# Mutational analysis of a nanobody designed against a MarR family regulator

The target was a MarR family transcriptional regulator from Haloarculaceae, or possibly one domain of it.

Target sequence: MNEVDDSILEFFASQDESLVLSPALVWYNLHDQLELIDKSHETVARRMRKLSKRGLLEKVNDGKGYYALTQKGRDYLEGDLEADDLRLSDE

Starting nanobody, numbered sequentially along the chain: DVQLQASGGGSVQAGGSLRLSCVASQNNIRLYLAGWYRQVPGSQRERVALILSGRTKYAGSVEGRFTISRDNAKNSIYLQMNNLKPEDSAVYYCRAYPRGQYWGQGTQVTVSS

A model of the two together, with the target as the first chain:
């Protein structure tokens, strides 16, 4: 997990339910509108792909780069996951 | 729809400190993206501080003097206000971004010279 990953996941969780967002929209809001991160769009996109591999986000509508927060992602934010639940994705 | 409770306001002399608190009253509301705003009568609300995942943004007029923080276990955010100035006098509001943006009730801060 990287420092910006929690910001991405919490941004999704603040939107309630399975809202679908692209990396461009996540970046635009976090970087330009809210000025809460200093990372590039490409960095945010790369982290969202890694979060999807960890099962914390899921891709929606194959191949279009749209993501939603999973229940595993919500459980992570609540502190309800064990370290073994994250082991595959702990790079 | 008001589901946030702000408290901690009061009167203090210039140079003093106050700590504001805001608690979400329902278990299903989480303060992931949240912040503090203030308003002087006759003016628009001004954003004072935002917090998301330990990241913060402050208005330039309060940077270095105010600190926002979050306590997930208590479902609360705080605003520590140090070195208060008369121009900080306002009603302070908390805001959260669960589904359907929420505002807290305001708490009055009055700073005397």
């Amino acid at each position: 997990m990287n420092e910006v990953d929690d910001s991405i996941l919490e941004f999704f969780a603040s939107q309630d339910e399975s809202l679908v967002l692209s990396p461009a929209l996540v970046w635009y809001n976090l970087h330009d509108q809210l000025e809460l991160i200093d990372k590039s769009h490409e960095t945010v996109a790369r982290r969202m792909r890694k979060l999807s591999k960890r099962g914390l986000l899921e891709k929606v509508n194959d191949g279009k780069g749209y993501y939603a927060l999973t229940q595993k992602g919500r459980d992570y934010l609540e502190g309800d996951l064990e370290a073994d639940d994250l082991r595959l994705s702990d790079e | 729809d008001v589901q946030l409770q702000a408290s901690g306001g009061g009167s203090v002399q210039a140079g003093g400190s106050l700590r504001l608190s805001c608690v979400a009253s329902q278990n299903n509301i989480r303060l992931y993206l949240a912040g503090w705003y203030r308003q002087v009568p006759g003016s628009q609300r001004e954003r004072v501080a935002l917090i998301l995942s330990g990241r913060t943004k402050y208005a330039g007029s309060v940077e270095g003097r105010f600190t926002i923080s979050r306590d997930n276990a208590k479902n609360s955010i705080y605003l520590q206000m140090n070195n208060l100035k008369p121009e900080d006098s306002a009603v302070y509001y908390c805001r959260a971004y669960p589904r359907g943006q929420y505002w807290g009730q305001g708490t009055q801060v009055t700073v005397s010279s």

All structures and binding outcomes described here were computed, not measured.

1. The first mutant, with aspartate in place of the binder's Ser53 and proline in place of Tyr97, was a far poorer predicted binder than the starting design. In CDR2, Ser53 had rested against the target's helical Asp6, Ser7 and Glu10, while Tyr97 in CDR3 had only grazed target Ser14 and Gln15. The mutant could not be placed reliably. Repulsion between carboxylates or a loop distorted by proline could have been responsible.

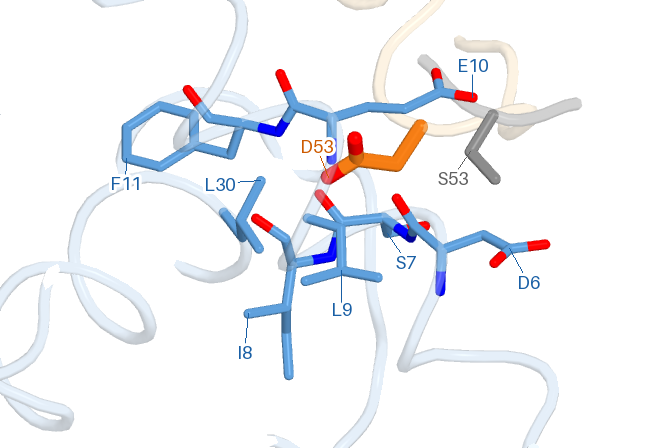
Aspartate (orange) in place of Ser53 (gray), overlaid on the earlier pose, with target residues including Asp6, Ser7 and Glu10 in blue. Here and below, any dashes link polar atoms that lie close in one sampled model; only those that persist from model to model count as bonds in the text.

2. Isoleucine in place of Leu52, with phenylalanine in place of Tyr97, gave a much poorer predicted binder. Leu52 in CDR2 had lain against the target's Ser7, Glu10 and Leu36. Branching nearer the backbone may have spoiled that fit, but no dependable complex emerged, and the loss of the tyrosine hydroxyl could also have mattered.

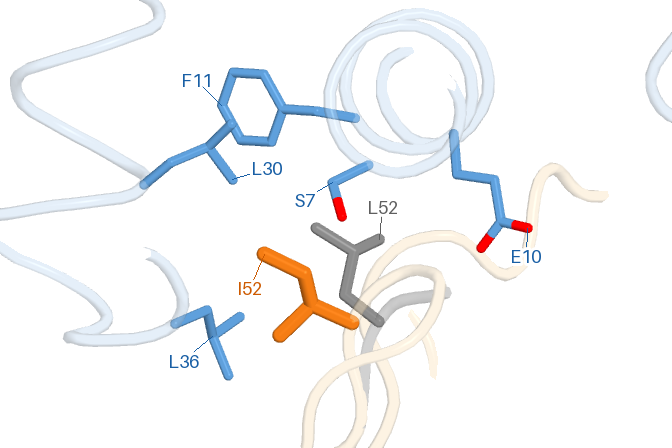
Isoleucine in place of Leu52, overlaid on the earlier pose beside target Ser7, Glu10, Phe11 and Leu36.

3. With phenylalanine in place of Tyr32 and threonine in place of Leu52, the nanobody was a far poorer predicted binder. Tyr32 in CDR1 had covered the target's Glu10, Ala13 and Leu77 and hydrogen-bonded to Glu78. Phenylalanine lacked the hydroxyl for that bond, and threonine offered less nonpolar surface than leucine. The mutant's position was uncertain, and neither mutation could be blamed alone.

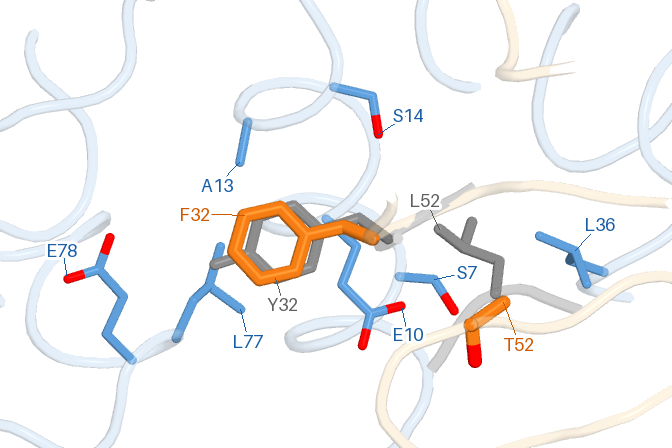
Phenylalanine in place of Tyr32 and threonine in place of Leu52, with target Glu10, Leu36, Leu77 and Glu78.

4. Lysine in place of Tyr32, on its own, made a far poorer predicted binder. No trustworthy arrangement replaced the tyrosine's contacts. Although a positive charge might have suited the target's Glu10 and Glu78, a slender, flexible chain was probably a poor substitute for a broad ring over Ala13 and Leu77.

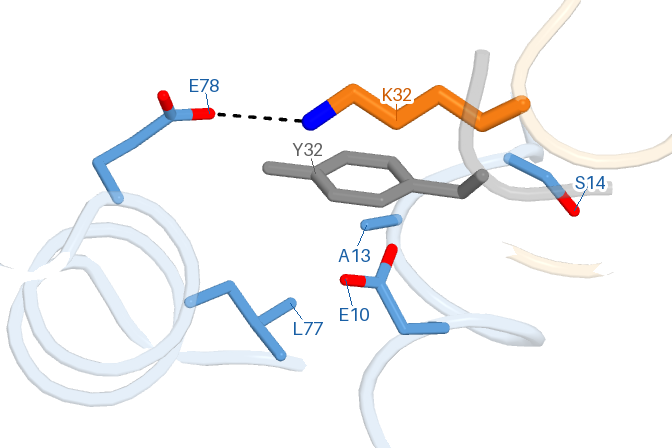
Lysine in place of Tyr32, with target Glu10, Ala13, Leu77 and Glu78.

5. A mutant carrying isoleucine in place of Tyr32 and leucine in place of Thr56 was also a much poorer predicted binder. Thr56 in CDR2 had merely brushed the target's Leu36, so loss of the well-engaged tyrosine seemed the likelier cause. With paired mutations and no reliable complex, this remained an inference.

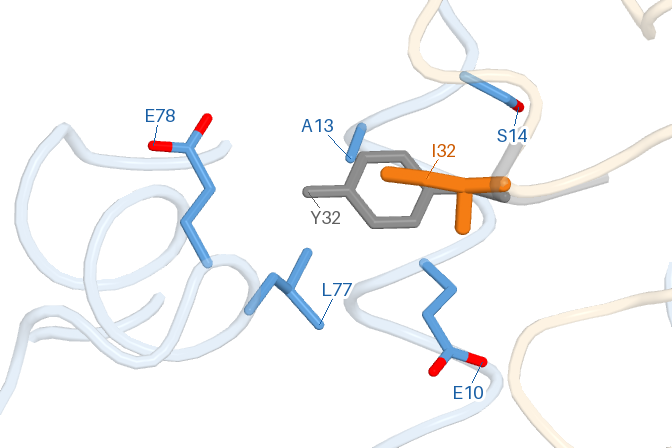
Isoleucine in place of Tyr32, with target Glu10, Ala13, Leu77 and Glu78.

6. Aspartate in place of the binder's Arg30 produced a far poorer predicted binder. This CDR1 arginine had formed a salt bridge with the target's Glu78. Reversing the charge presumably turned attraction into repulsion, though the new contacts could not be established. The starting sequence remained the working design.

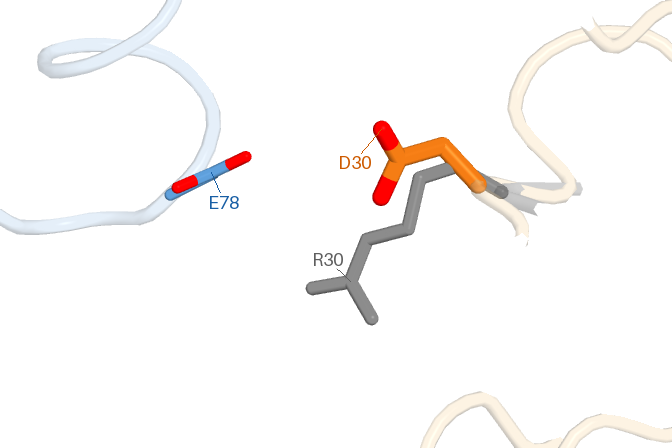
Aspartate in place of Arg30, with target Glu78.

7. Leucine in place of Arg55, together with histidine in place of Pro98, gave a better predicted binder. Arg55 in CDR2 had formed a salt bridge with target Glu3, hydrogen-bonded to Ser7 and touched Ile37. Leucine instead settled against Glu3, Ser7 and the nonpolar Leu36. In CDR3, histidine pressed against target Ser14, which proline had scarcely reached. The binder's Arg99 gained a hydrogen bond between its backbone and that of Ser14, plus close contact with Glu17, and its Leu50 met Leu36. Closer packing may have outweighed the lost salt bridge, although the two contributions were not separable. Both mutations entered the working design.

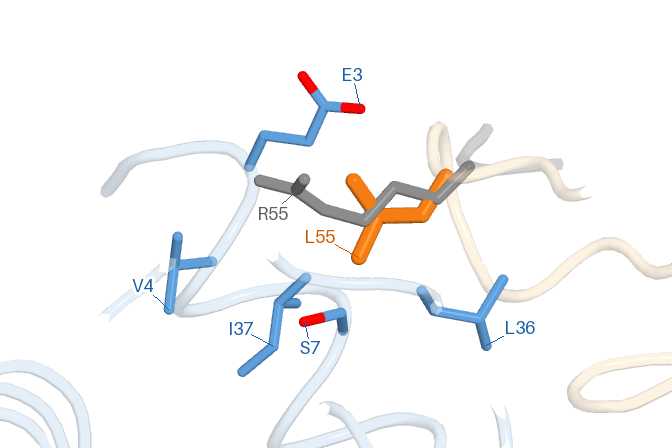
Leucine in place of Arg55, with target Glu3, Ser7, Leu36 and Ile37.

8. With arginine in place of Tyr32, the mutant was a poorer predicted binder than the new working design. Arginine kept contact with the target's Ala13 and Leu77 and formed salt bridges with Glu10 and Glu78, while the binder's Leu50 lost contact with Leu36. Pairing charges carries a cost in shedding water, and the bridges apparently did not compensate for the aromatic ring.

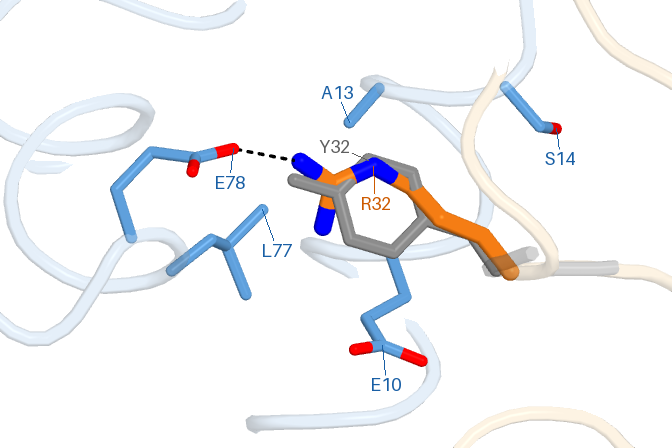
Arginine in place of Tyr32, with target Glu10, Ala13, Leu77 and Glu78.

9. Glycine in place of Leu55 yielded a poorer predicted binder. Of leucine's contacts with target Glu3, Ser7 and Leu36, only a faint touch on Leu36 survived. The binder's Leu50 and Leu52 also lost contact with Leu36 and Phe11, respectively. New hydrogen bonds from its Ser53 to Glu10 and its Gly54 backbone to Ser7 did not make up the difference, suggesting that leucine supported nonpolar packing across CDR2.

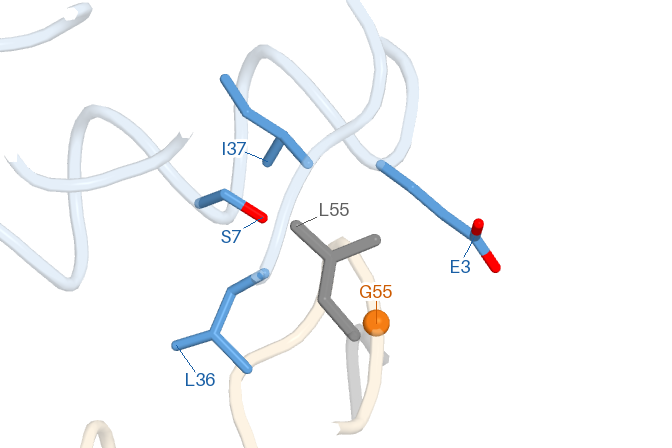
Glycine in place of Leu55, with target Glu3, Ser7, Leu36 and Ile37.

10. Tyrosine in place of Arg30 made a better predicted binder and was carried forward. The salt bridge with target Glu78 gave way to a tyrosine lying against that residue. The binder's Tyr32 now reached target Ser14, its Leu33 backbone hydrogen-bonded to the same serine, and its Arg47 bonded to the backbone of target Gln33. Contacts from Leu50 to target Leu36 and from Leu55 to target Ser7 were lost. The ring may have seated CDR1 more favorably than the charge pair had.

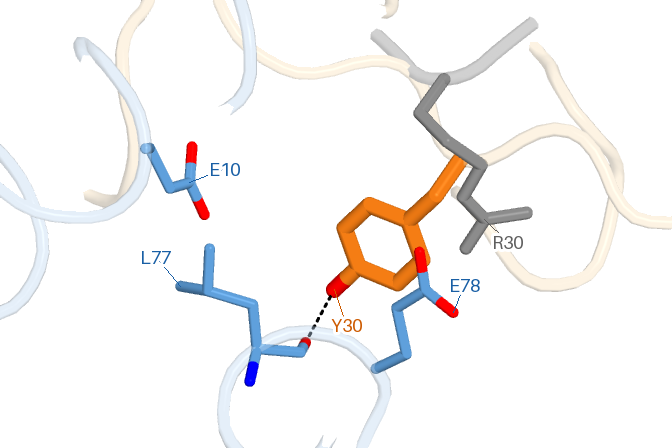
Tyrosine in place of Arg30, with target Glu10, Leu77 and Glu78.

11. Combining isoleucine in place of Leu52 with isoleucine in place of Tyr97 resulted in a far poorer predicted binder. In the working design, Leu52 nestled among the target's Ser7, Glu10, Phe11 and Leu36, and Tyr97 leaned on Ser14. No convincing complex was obtained. As in the second mutant, shape at position 52 may have mattered, but position 97 had again changed with it.

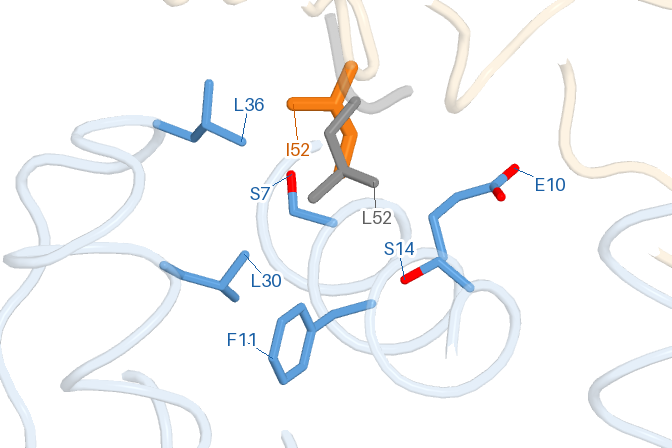
Isoleucine in place of Leu52, with target Ser7, Glu10, Phe11 and Leu36.

12. The mutant with alanine in place of Ser53 and glutamine in place of Gly100 was a better predicted binder. Alanine gave up serine's hydrogen bond to target Glu3, kept the Asp6 contact and the backbone hydrogen bond to Glu10, and touched Ser7. Glutamine in CDR3 preserved glycine's main-chain bond with target Ser14. Elsewhere, Tyr30 bonded to the backbone of target Glu78 and Arg99 gained a main-chain bond with target Asp16, while Tyr32 lost its bond to Glu78. The local contacts did not clearly explain the gain or assign it to either mutation. Both joined the working design.

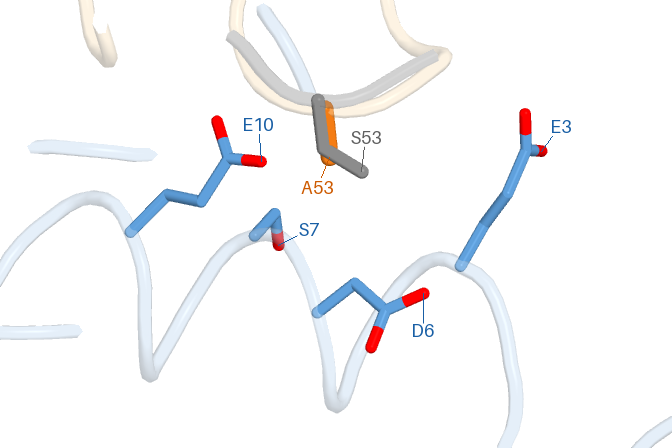
Alanine in place of Ser53, with target Glu3, Asp6, Ser7 and Glu10.

13. Restoring arginine in place of Tyr30 gave a poorer predicted binder. The salt bridge with target Glu78 returned, as did Tyr32's hydrogen bond to it, but Tyr30's packing and its bond to the Glu78 backbone disappeared. So did backbone bonds from the binder's Leu33 to Ser14 and from its Arg99 to Ala13 and Asp16. This supported the inference that tyrosine helped align the wider interface.

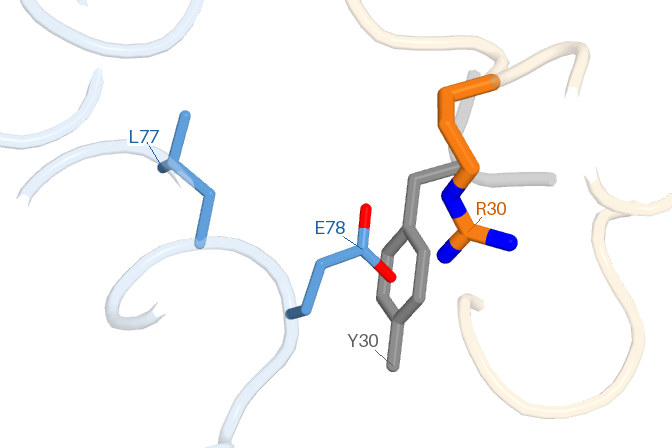
Arginine in place of Tyr30, with target Leu77 and Glu78.

14. Serine in place of Ala53 and tyrosine in place of Leu55 together made a poorer predicted binder. Serine regained its hydrogen bond to target Glu3, and tyrosine extended leucine's contacts to Val4, Ser7 and Ile37. However, the binder's Tyr30 lost its bond to the Glu78 backbone, and its Arg99 lost the Asp16 bond and contact with Arg74. Added bulk in CDR2 may have shifted the other loops, though neither mutation was tested alone.

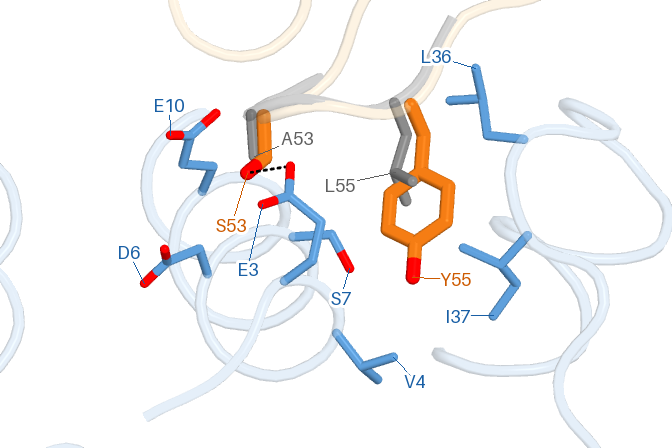
Tyrosine in place of Leu55 and serine in place of Ala53, with target Glu3, Val4, Ser7, Leu36 and Ile37.

15. With phenylalanine in place of Tyr30 and proline in place of Tyr32, the nanobody became a far poorer predicted binder. Phenylalanine had no hydroxyl to offer the target's Glu78 backbone. Proline removed the aromatic ring from target Glu10, Ala13, Ser14 and Leu77 and may have bent CDR1. The modelled complex was too uncertain to distinguish these effects.

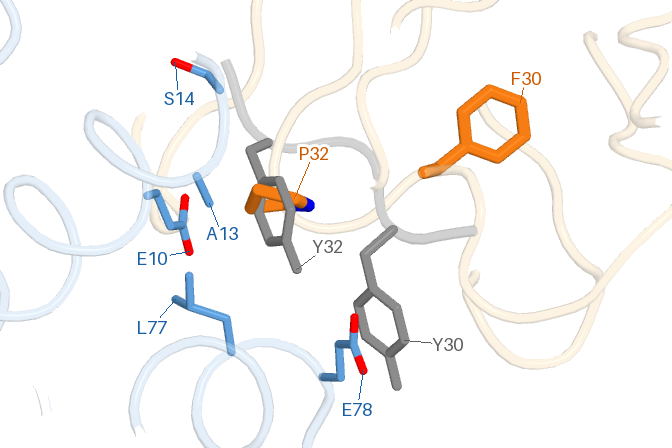
Proline in place of Tyr32 and phenylalanine in place of Tyr30, with target Glu10, Ala13, Leu77 and Glu78.

16. Proline in place of Leu52 was enough to produce a much poorer predicted binder. Leucine had fitted among the target's Ser7, Glu10, Phe11 and Leu36, whereas the mutant had no well-defined placement. Proline probably fell short of this partly hydrophobic patch and constrained the CDR2 backbone.

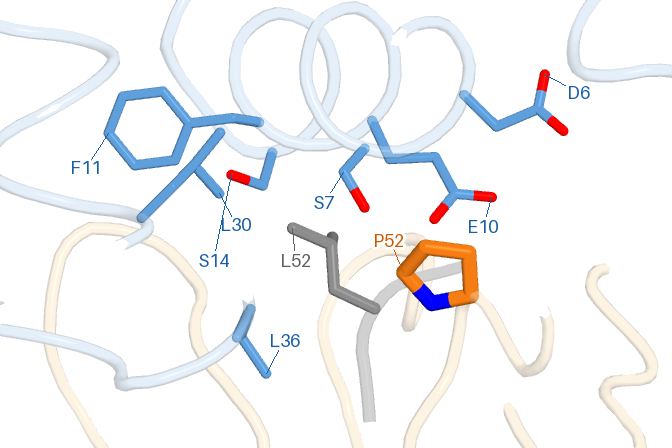
Proline in place of Leu52, with target Ser7, Glu10, Phe11 and Leu36.

17. Proline in place of Tyr32, paired with lysine in place of Tyr97, gave a far poorer predicted binder. Proline still touched target Glu10, Ala13 and Ser14 but not Leu77, which the binder's Tyr30 now contacted. Lysine retained the Ser14 contact. Hydrogen bonds were lost from the binder's Tyr30, Leu33 and Arg99 to the target's Glu78, Ser14 and Ala13, respectively, suggesting that the pair disturbed the alignment of CDR1 and CDR3.

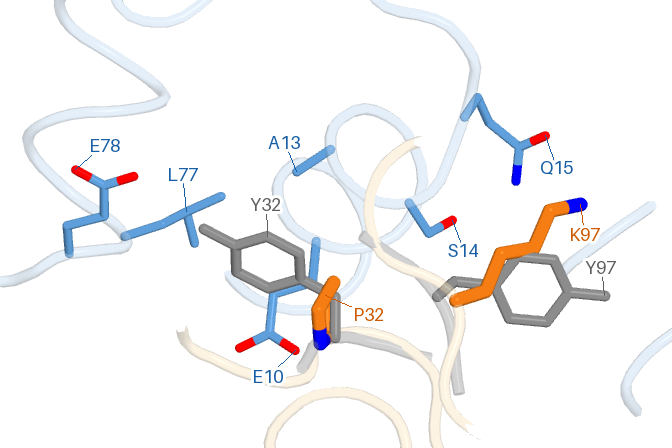
Proline in place of Tyr32 and lysine in place of Tyr97, with target Glu10, Ala13, Ser14 and Leu77.

18. A mutant bearing asparagine in place of Tyr32 and tryptophan in place of Leu55 was a much poorer predicted binder. Asparagine was probably too small and polar to cover target Ala13 and Leu77, and tryptophan may have crowded leucine's site by target Glu3 and Leu36. Without a reliable complex, neither explanation could be confirmed.

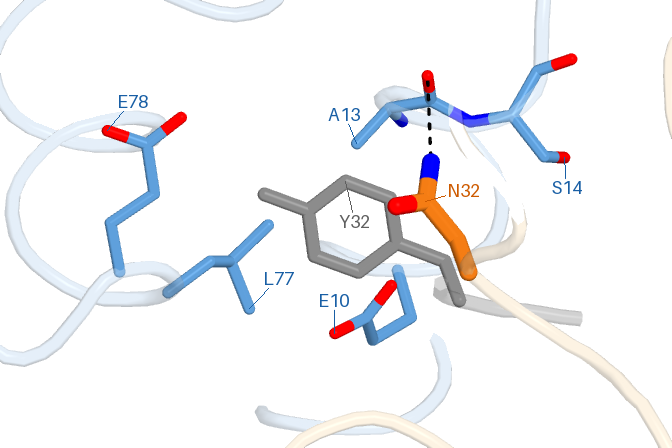
Asparagine in place of Tyr32, with target Glu10, Ala13, Ser14 and Leu77.

The best design overall was the twelfth mutant, a far better predicted binder than the starting nanobody, with a confidently modelled interface. It carried tyrosine in place of Arg30, alanine in place of Ser53, leucine in place of Arg55, histidine in place of Pro98 and glutamine in place of Gly100.

Final sequence: DVQLQASGGGSVQAGGSLRLSCVASQNNIYLYLAGWYRQVPGSQRERVALILAGLTKYAGSVEGRFTISRDNAKNSIYLQMNNLKPEDSAVYYCRAYHRQQYWGQGTQVTVSS

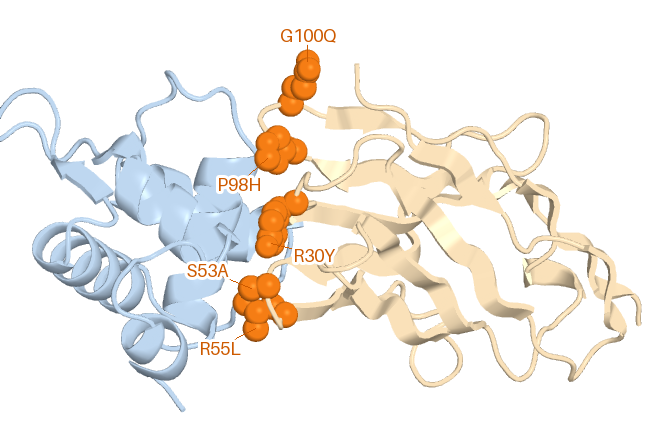
The whole final complex, with the target pale blue, the binder pale orange and the side chains that differ from the start as orange spheres.

Although the site was rich in acidic residues, the predictions favored close packing and backbone hydrogen bonds over additional salt bridges. In CDR1, they favored tyrosine at position 30, against target Glu78, and at position 32, across target Glu10, Ala13, Ser14 and Leu77. In CDR2, they favored leucine at position 52, by target Phe11 and Leu36, and a medium-sized nonpolar side chain at position 55, by target Glu3 and Leu36. A small, uncharged residue suited position 53, whose backbone bonded to target Glu10.

The binder's Leu33 and Leu50 covered target Leu34, while CDR3 engaged the target's Ala13 to Asp16 stretch largely through the backbones of Arg99 and Gln100, with Tyr97 against Ser14. Salt bridges persisted from framework Arg70 to target Glu10 and from Arg99 to target Glu17, although Arg99 also lay near the like-charged target Arg74.

The predictions argued against an acidic residue at position 30, a positive charge replacing the ring at 32, proline at 52 and glycine at 55. Other replacements of Tyr32 or Leu52, aspartate at 53, large aromatics at 55 and changes to Tyr97 were also disfavored, but only in paired mutations, so their individual costs remained uncertain.